The starting design is an 88-residue helical minibinder set against the HPr-rel-A system PqqD family peptide chaperone from Comamonadaceae.

Target sequence: MAWQLNELASLHWRCWSGEWAVFDVGSGQTHQMDTFTATTLMMLEAGPQDLPALGAQVADELQLPNNAELSSVLINTLEQLVSVGLIESTAP

Starting design: SLKEEKLEKKEKEMKKVFIEYLTSPSPEEGLKKIVKKVEEFNKEVGENEKISEIIEELKKLIKDPEFPKFHKLKQEFLKVLKEKYLNN

Predicted structure:
Amino acid sequence: MAWQLNELASLHWRCWSGEWAVFDVGSGQTHQMDTFTATTLMMLEAGPQDLPALGAQVADELQLPNNAELSSVLINTLEQLVSVGLIESTAP
Amino acid sequence: SLKEEKLEKKEKEMKKVFIEYLTSPSPEEGLKKIVKKVEEFNKEVGENEKISEIIEELKKLIKDPEFPKFHKLKQEFLKVLKEKYLNN
């Protein structure tokens, strides 16, 4: 299973006082999120990725251990991003 | 080998510097810290021409940060770092 940016998403990022916000031109919505979630979404802007690839990239970008805890947080992060319409799964 | 161990240590050290893009109060502030550290490294290694070019591109990015461009410049730097330590 892989994830990709929603087809209509077009993202403009801002960061203020360590908090991230993204304006999605496609939906007209602004989303606030933590650094882990923002990093995950930034990695998906480069193209569709599966869980192992995302985990490796996010772990490297944030200098975190790529372990089961990271994978669990990443799964929850991806579910949240799907629920707000920023990303979608690529396999029905 | 000792070369691979020194490379791994330096890569980890520099990746901690580059994380400032994501963890500073803003990407602009993070980039300023990154430029300073990369300039310090460049002086240590004898002011490599490729690293100097990367520094100039990072400075331009401070005015209008874009993560994809930052990420590309980071990867270019790490490639030069590997070449420096492995190709004496």

All structures here, and all verdicts on whether a mutation helps or harms binding, are computed rather than measured.

On binder helix 1, K15 forms a salt bridge with target D60, while I19 and L22 rest on target L62. The backbone of binder loop residue P25 hydrogen-bonds to target S17 and G18, and P27 of helix 2 lies against target C15 and W20. From binder helix 4, F67 covers target M42 and M43, and H71 and K74 engage target E61.

## Mutant 1: two lysines

K12->L/K15->E changes two helix 1 residues: K12 grazes target Q63, and K15 leans on Q63 while pairing with D60. The modelled interaction gets much weaker, and the binder has no reliable placement. A carboxylate facing D60 would plausibly turn attraction into repulsion, though the two mutations are not separated.

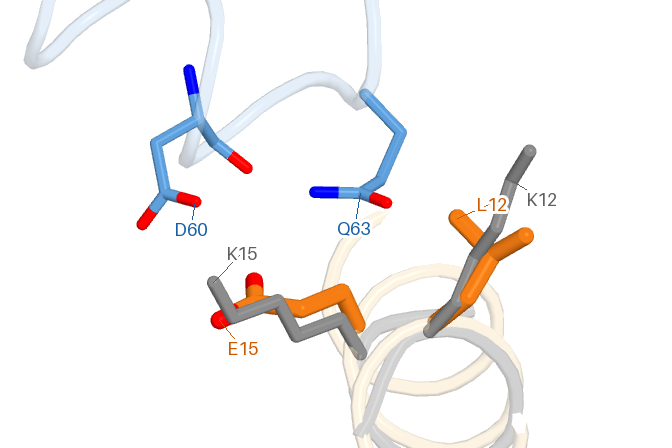
K12->L/K15->E is overlaid on the earlier pose near target D60 and Q63, with old side chains gray, new ones orange and target residues blue. Throughout, dashed lines are the polar contacts of just the one model drawn; the discussion ignores those that don't recur across predictions.

## Mutant 2: the nonpolar face of helix 1

I19->W/L22->H replaces both binder residues resting on target L62, of which L22 also meets M42. The result is a far weaker modelled interaction. No dependable pose emerges, but tryptophan may be too bulky here, or histidine too polar for the greasy patch.

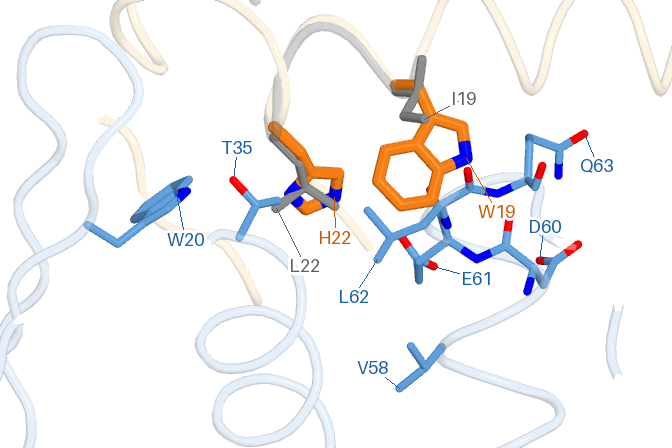
I19->W/L22->H is overlaid on the earlier pose near target W20, E61, L62 and Q63.

## Mutant 3: helix 1 and the loop

K12->V/P25->D alters the lysine skimming target Q63 and the proline whose backbone bonds to target S17 and G18. The modelled interaction gets much stronger, and this mutant becomes the running best. V12 still only skims Q63, whereas D25 keeps the backbone bonds and also settles against S17. A closer fit to this polar target loop may explain the gain, although V12 could contribute.

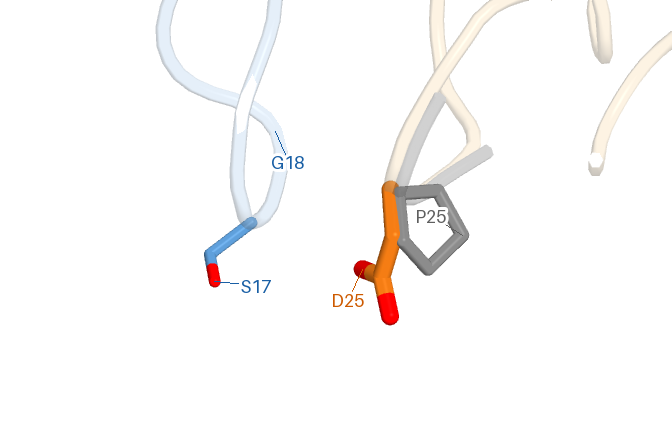
P25->D is shown beside target S17 and G18.

## Mutant 4: position 19

I19->A trims a helix 1 side chain that now lies against target L62 and Q63. The modelled interaction strengthens, so A19 joins V12 and D25 in the running best. Alanine only brushes target E61, L62 and Q63, and binder L22 loses a backbone hydrogen bond to target W20. These contacts do not explain the gain; perhaps isoleucine crowds the site.

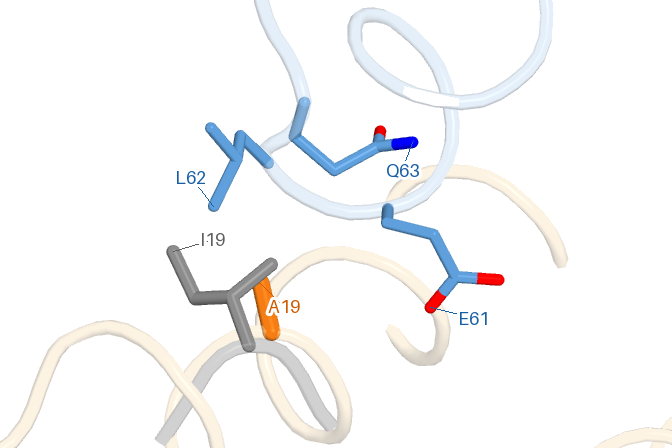
I19->A is shown with target E61, L62 and Q63.

## Mutant 5: positions 22 and 25

L22->Y/D25->N replaces the leucine nestled among target W20, M42 and L62, and the aspartate at target S17 and G18. This pair weakens the modelled interaction greatly. Y22 reaches target T39 and hydrogen-bonds to E61 but loses W20, while N25 keeps the backbone bonds without the snug contact with S17. Either loss could outweigh the new bond.

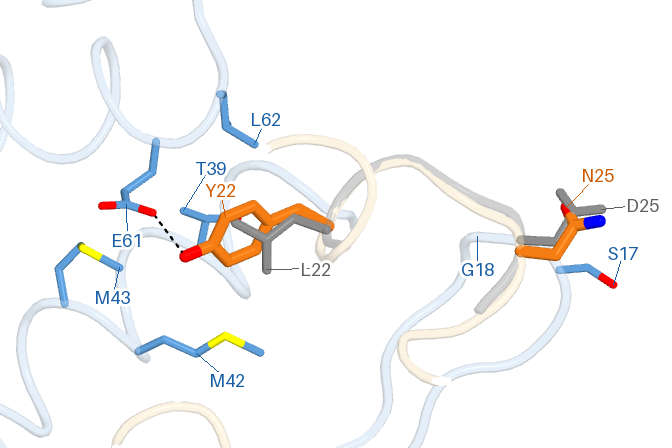
L22->Y/D25->N is shown with target S17, G18, T39, M42, E61 and L62.

## Mutant 6: position 22

L22->F changes only the leucine touching target W20, M42 and L62. The modelled interaction becomes far weaker. F22 keeps those partners and adds T39 and E61, and binder A19 gains contact with target L62. The extra contacts do not account for the loss, but a broad, rigid ring may fit poorly in a space suited to leucine.

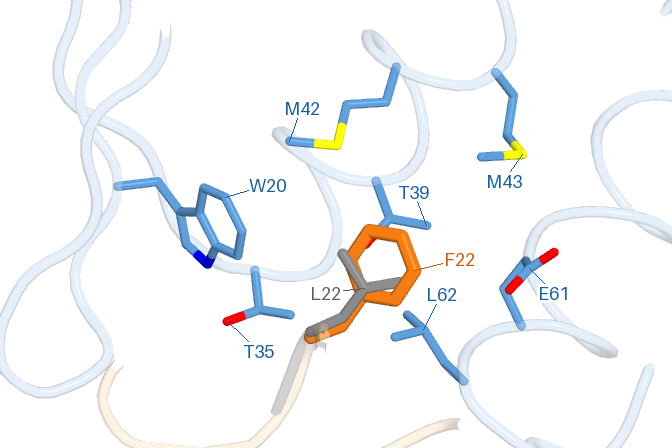
L22->F is shown among target W20, T39, M42, E61 and L62.

## Mutant 7: two tyrosines

K15->Y/A19->Y substitutes the lysine at target D60 and Q63 and the alanine just reaching target E61 through Q63. A much weaker modelled interaction follows, with no trustworthy pose. Tyrosine cannot reproduce the salt bridge, and a ring at position 19 may lack room.

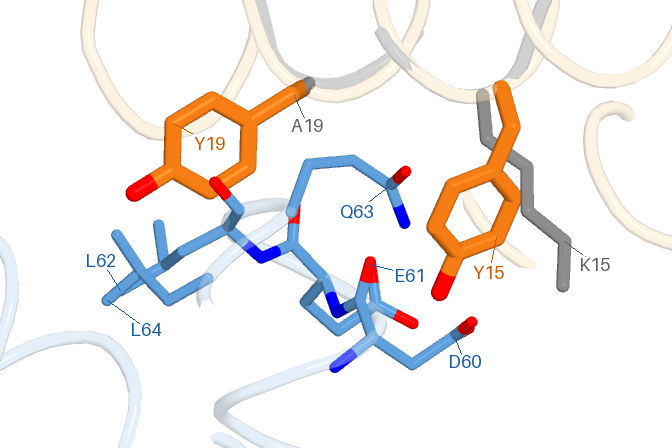
K15->Y/A19->Y is overlaid on the earlier pose beside target D60 through L64.

## Mutant 8: helix 4

In F67->H/K74->S, the old phenylalanine covers target M42 and M43, and the old lysine bridges to target D60 and E61. The modelled interaction weakens sharply, and the binder's position becomes uncertain. Losing a nonpolar cover for the methionines, a charge facing the acids, or both could be responsible.

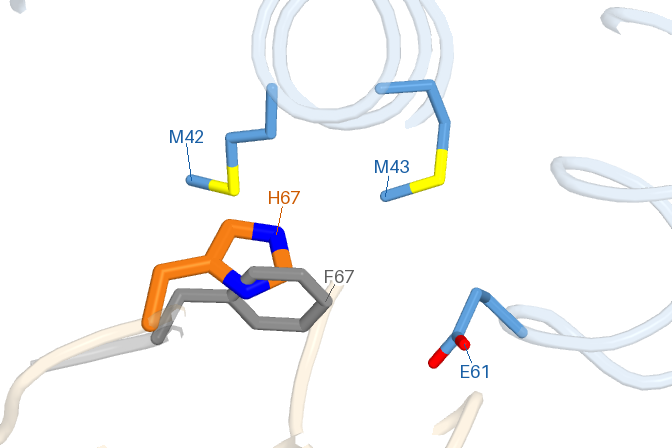
F67->H is overlaid on the earlier pose near target M42, M43 and E61.

## Mutant 9: the loop and helix 4

D25->S/F67->I shortens the residue at target S17 and G18 and removes the ring from target M42 and M43. The modelled interaction comes out far weaker. The new contacts cannot be read reliably; isoleucine may cover the methionines less well, and serine may fit the loop less closely.

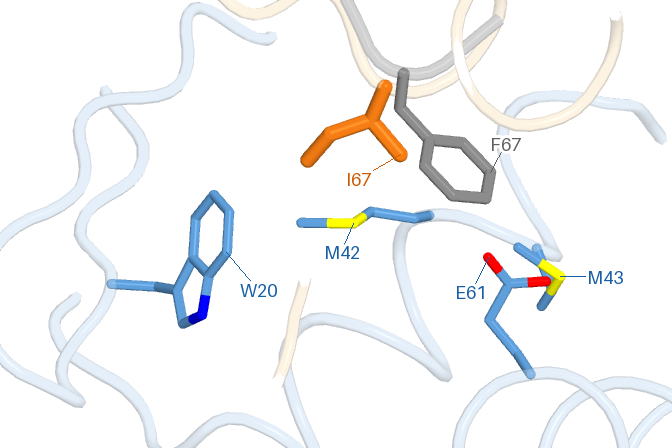
F67->I is shown with target W20, M42, M43 and E61.

## Mutant 10: two isoleucines

A19->I/Y85->I replaces the alanine lightly touching target E61 through Q63 and a helix 4 tyrosine with no lasting target contact. Against the running best, the modelled interaction is much weaker. I19 again presses on target L62 and Q63, while binder K16 loses its contact with Q63. This fits crowding at position 19, though I85's share is not isolated.

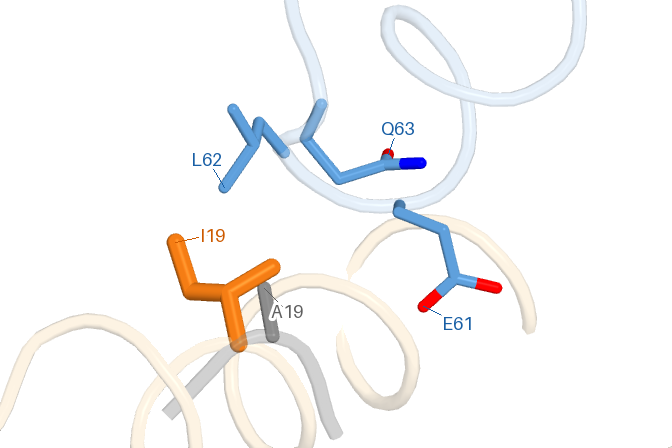
A19->I is shown beside target E61, L62 and Q63.

## Mutant 11: positions 19 and 22

A19->L/L22->I enlarges the alanine near target E61 through Q63 and reshapes the leucine on target W20, M42 and L62. The modelled interaction gets far weaker, leaving no convincing pose. Both replacements are nonpolar, so shape is the likely problem: extra bulk at 19, or branching next to the backbone at 22.

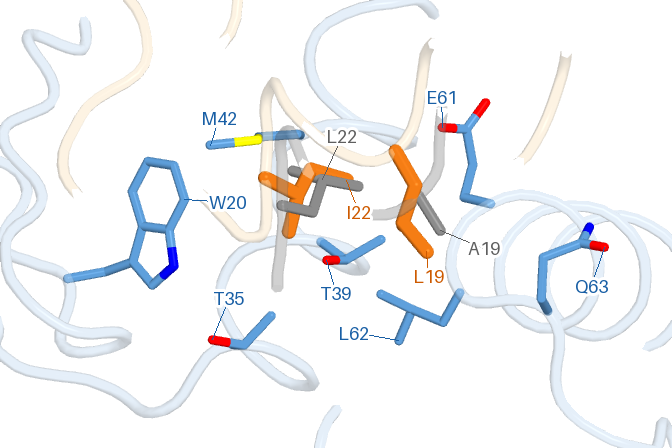
A19->L/L22->I is shown with target W20, M42, E61, L62 and Q63.

## Mutant 12: helices 1 and 2

L22->T/P27->F changes the leucine on target W20, M42 and L62 and the proline on target C15 and W20. Together they make the modelled interaction much weaker. T22 only grazes L62, and F27 keeps W20 but loses C15. The binder shifts, bringing its P65 to target C15 and its F67 to target W13, while its D25 lets go of target S17 and G18. The original pair probably helps hold the loop in register.

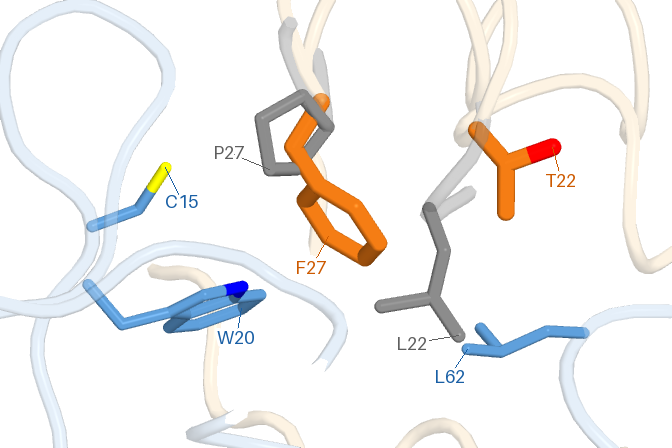
L22->T/P27->F is shown near target C15, W20 and L62, with the old binder overlaid on the new pose.

## Mutant 13: positions 20 and 85

E20->S/Y85->I alters residues in helices 1 and 4, neither in consistent contact with the target. The modelled interaction gets stronger, and both mutations enter the running best. Neither new residue holds a target contact, though binder A19 now rests on target L62. The effect may be an indirect adjustment of the helices, and it cannot be assigned to either mutation alone.

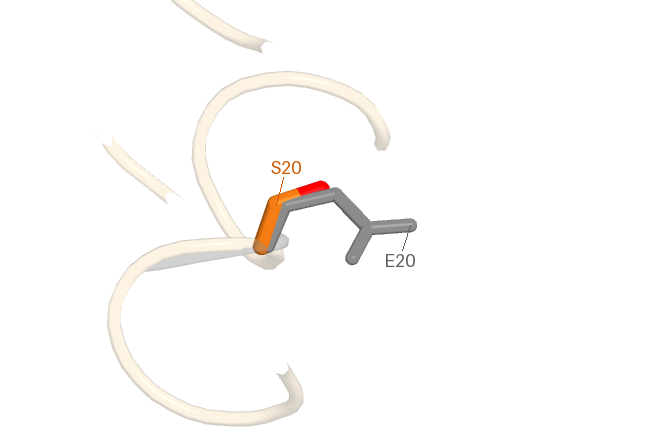
E20->S is shown with no target residue close enough to draw.

## Mutant 14: positions 22 and 71

L22->Y/H71->N replaces the leucine now touching target W20, T39, M42 and L62 and the helix 4 histidine bonded to target E61. There is a large weakening of the modelled interaction. Y22 hydrogen-bonds to E61 but again loses W20, and N71 hardly reaches E61. The new bond apparently cannot make up for what is given up.

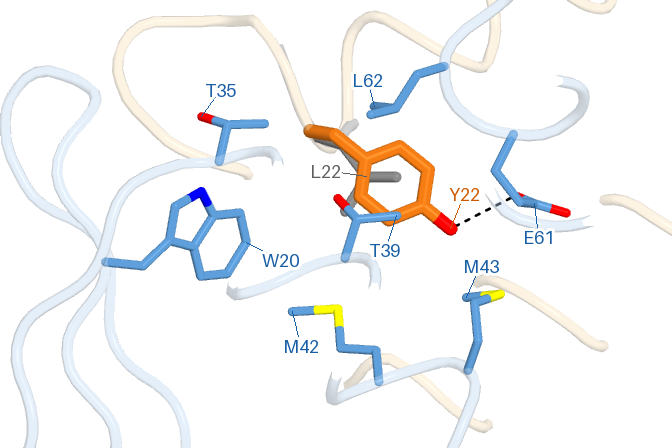
L22->Y is shown among target W20, T39, M42, E61 and L62.

## Mutant 15: positions 15 and 22

K15->Q/L22->M exchanges the lysine paired with target D60 and the leucine on target W20, T39, M42 and L62. The modelled interaction turns much weaker. M22 keeps leucine's partners and extends to target T35 and A38, while Q15 merely brushes target Q63. Binder K74 picks up a salt bridge to D60, yet the missing charge at 15 or methionine's flexibility may cost more.

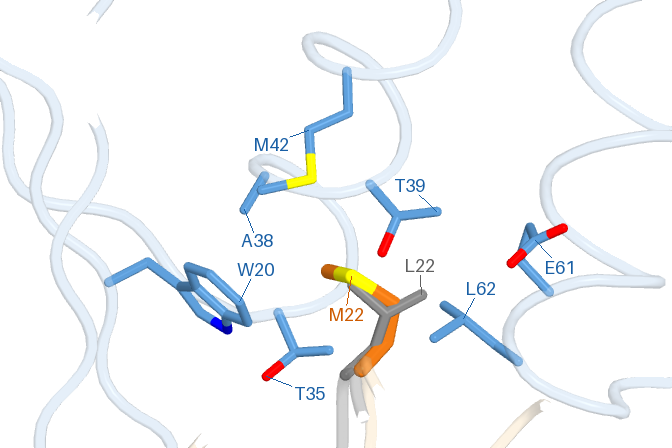
L22->M is shown with target W20, T35, A38, T39, M42 and L62.

## Mutant 16: position 22 again

L22->F returns, now alongside S20 and I85, replacing the leucine on target W20, T39, M42 and L62. Once more the modelled interaction is far weaker. F22 retains every partner and adds target E61, which again suggests that shape matters more here than reach.

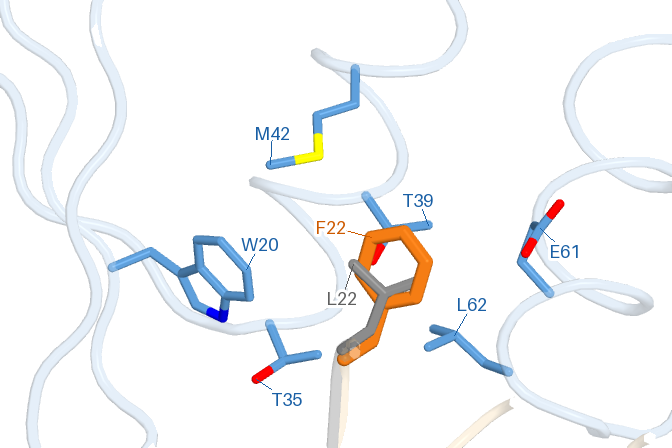
L22->F is shown with target W20, T35, T39, M42, E61 and L62.

## Mutant 17: position 67

F67->Y adds a hydroxyl to the helix 4 ring covering target M42 and M43. The modelled interaction gets weaker. Y67 keeps both methionines and hydrogen-bonds to target E61, so the contacts offer no clear cause. Stripping water from the hydroxyl may cost more than the bond repays.

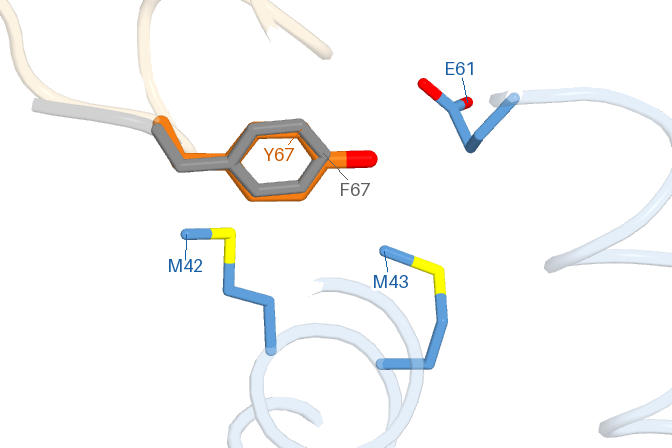
F67->Y is shown beside target M42, M43 and E61.

## Mutant 18: histidine at 19

A19->H puts a ring where alanine's methyl rests on target L62. The modelled interaction weakens greatly, and no reliable pose is found. As with other large residues here, lack of room is a plausible reason.

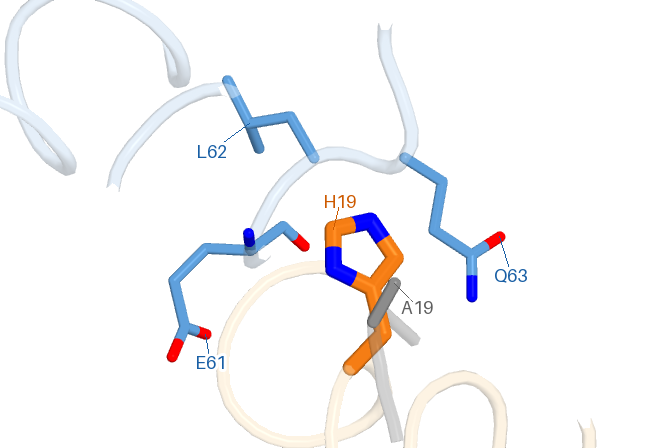
A19->H is shown with target E61, L62 and Q63.

## What this target wants

The overall best is mutant 13, carrying K12->V/I19->A/E20->S/P25->D/Y85->I. Its interface is predicted with confidence, and its modelled interaction is much stronger than the starting design's.

Final design: SLKEEKLEKKEVEMKKVFASYLTSDSPEEGLKKIVKKVEEFNKEVGENEKISEIIEELKKLIKDPEFPKFHKLKQEFLKVLKEKILNN

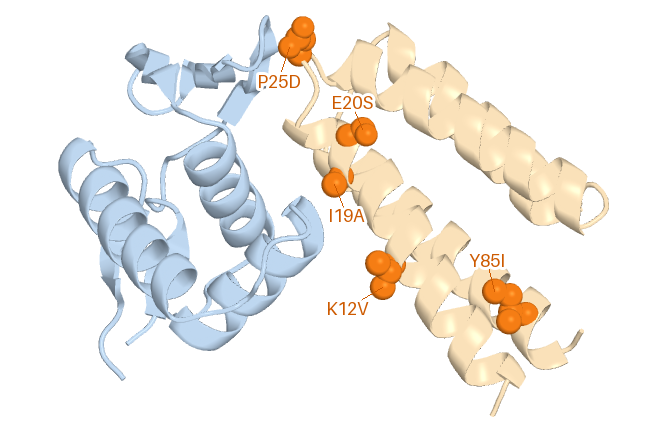
The final complex is shown with the target pale blue, the binder pale orange and side chains that differ from the start as orange spheres.

The predictions favor a closely fitted nonpolar center: binder L22 on target W20, T39, M42 and L62, binder F67 on target M42 and M43, and a small alanine at 19 beside target L62. At one edge they favor binder D25, its backbone bonded to target S17 and G18, with compact P27 against target C15 and W20. At the acidic edge they favor positive charges and hydrogen-bond donors: binder K15 for target D60, and binder H71 and K74 for target E61. These edge preferences, like the value of V12, S20 and I85, rest on paired mutations and are less certain.

The predictions disfavor bulk at binder position 19, aromatic rings at 22 and a more polar ring at 67. Every mutant that replaces L22 or removes a salt-bridging lysine is also predicted to bind more weakly, even when it gains contacts or a hydrogen bond.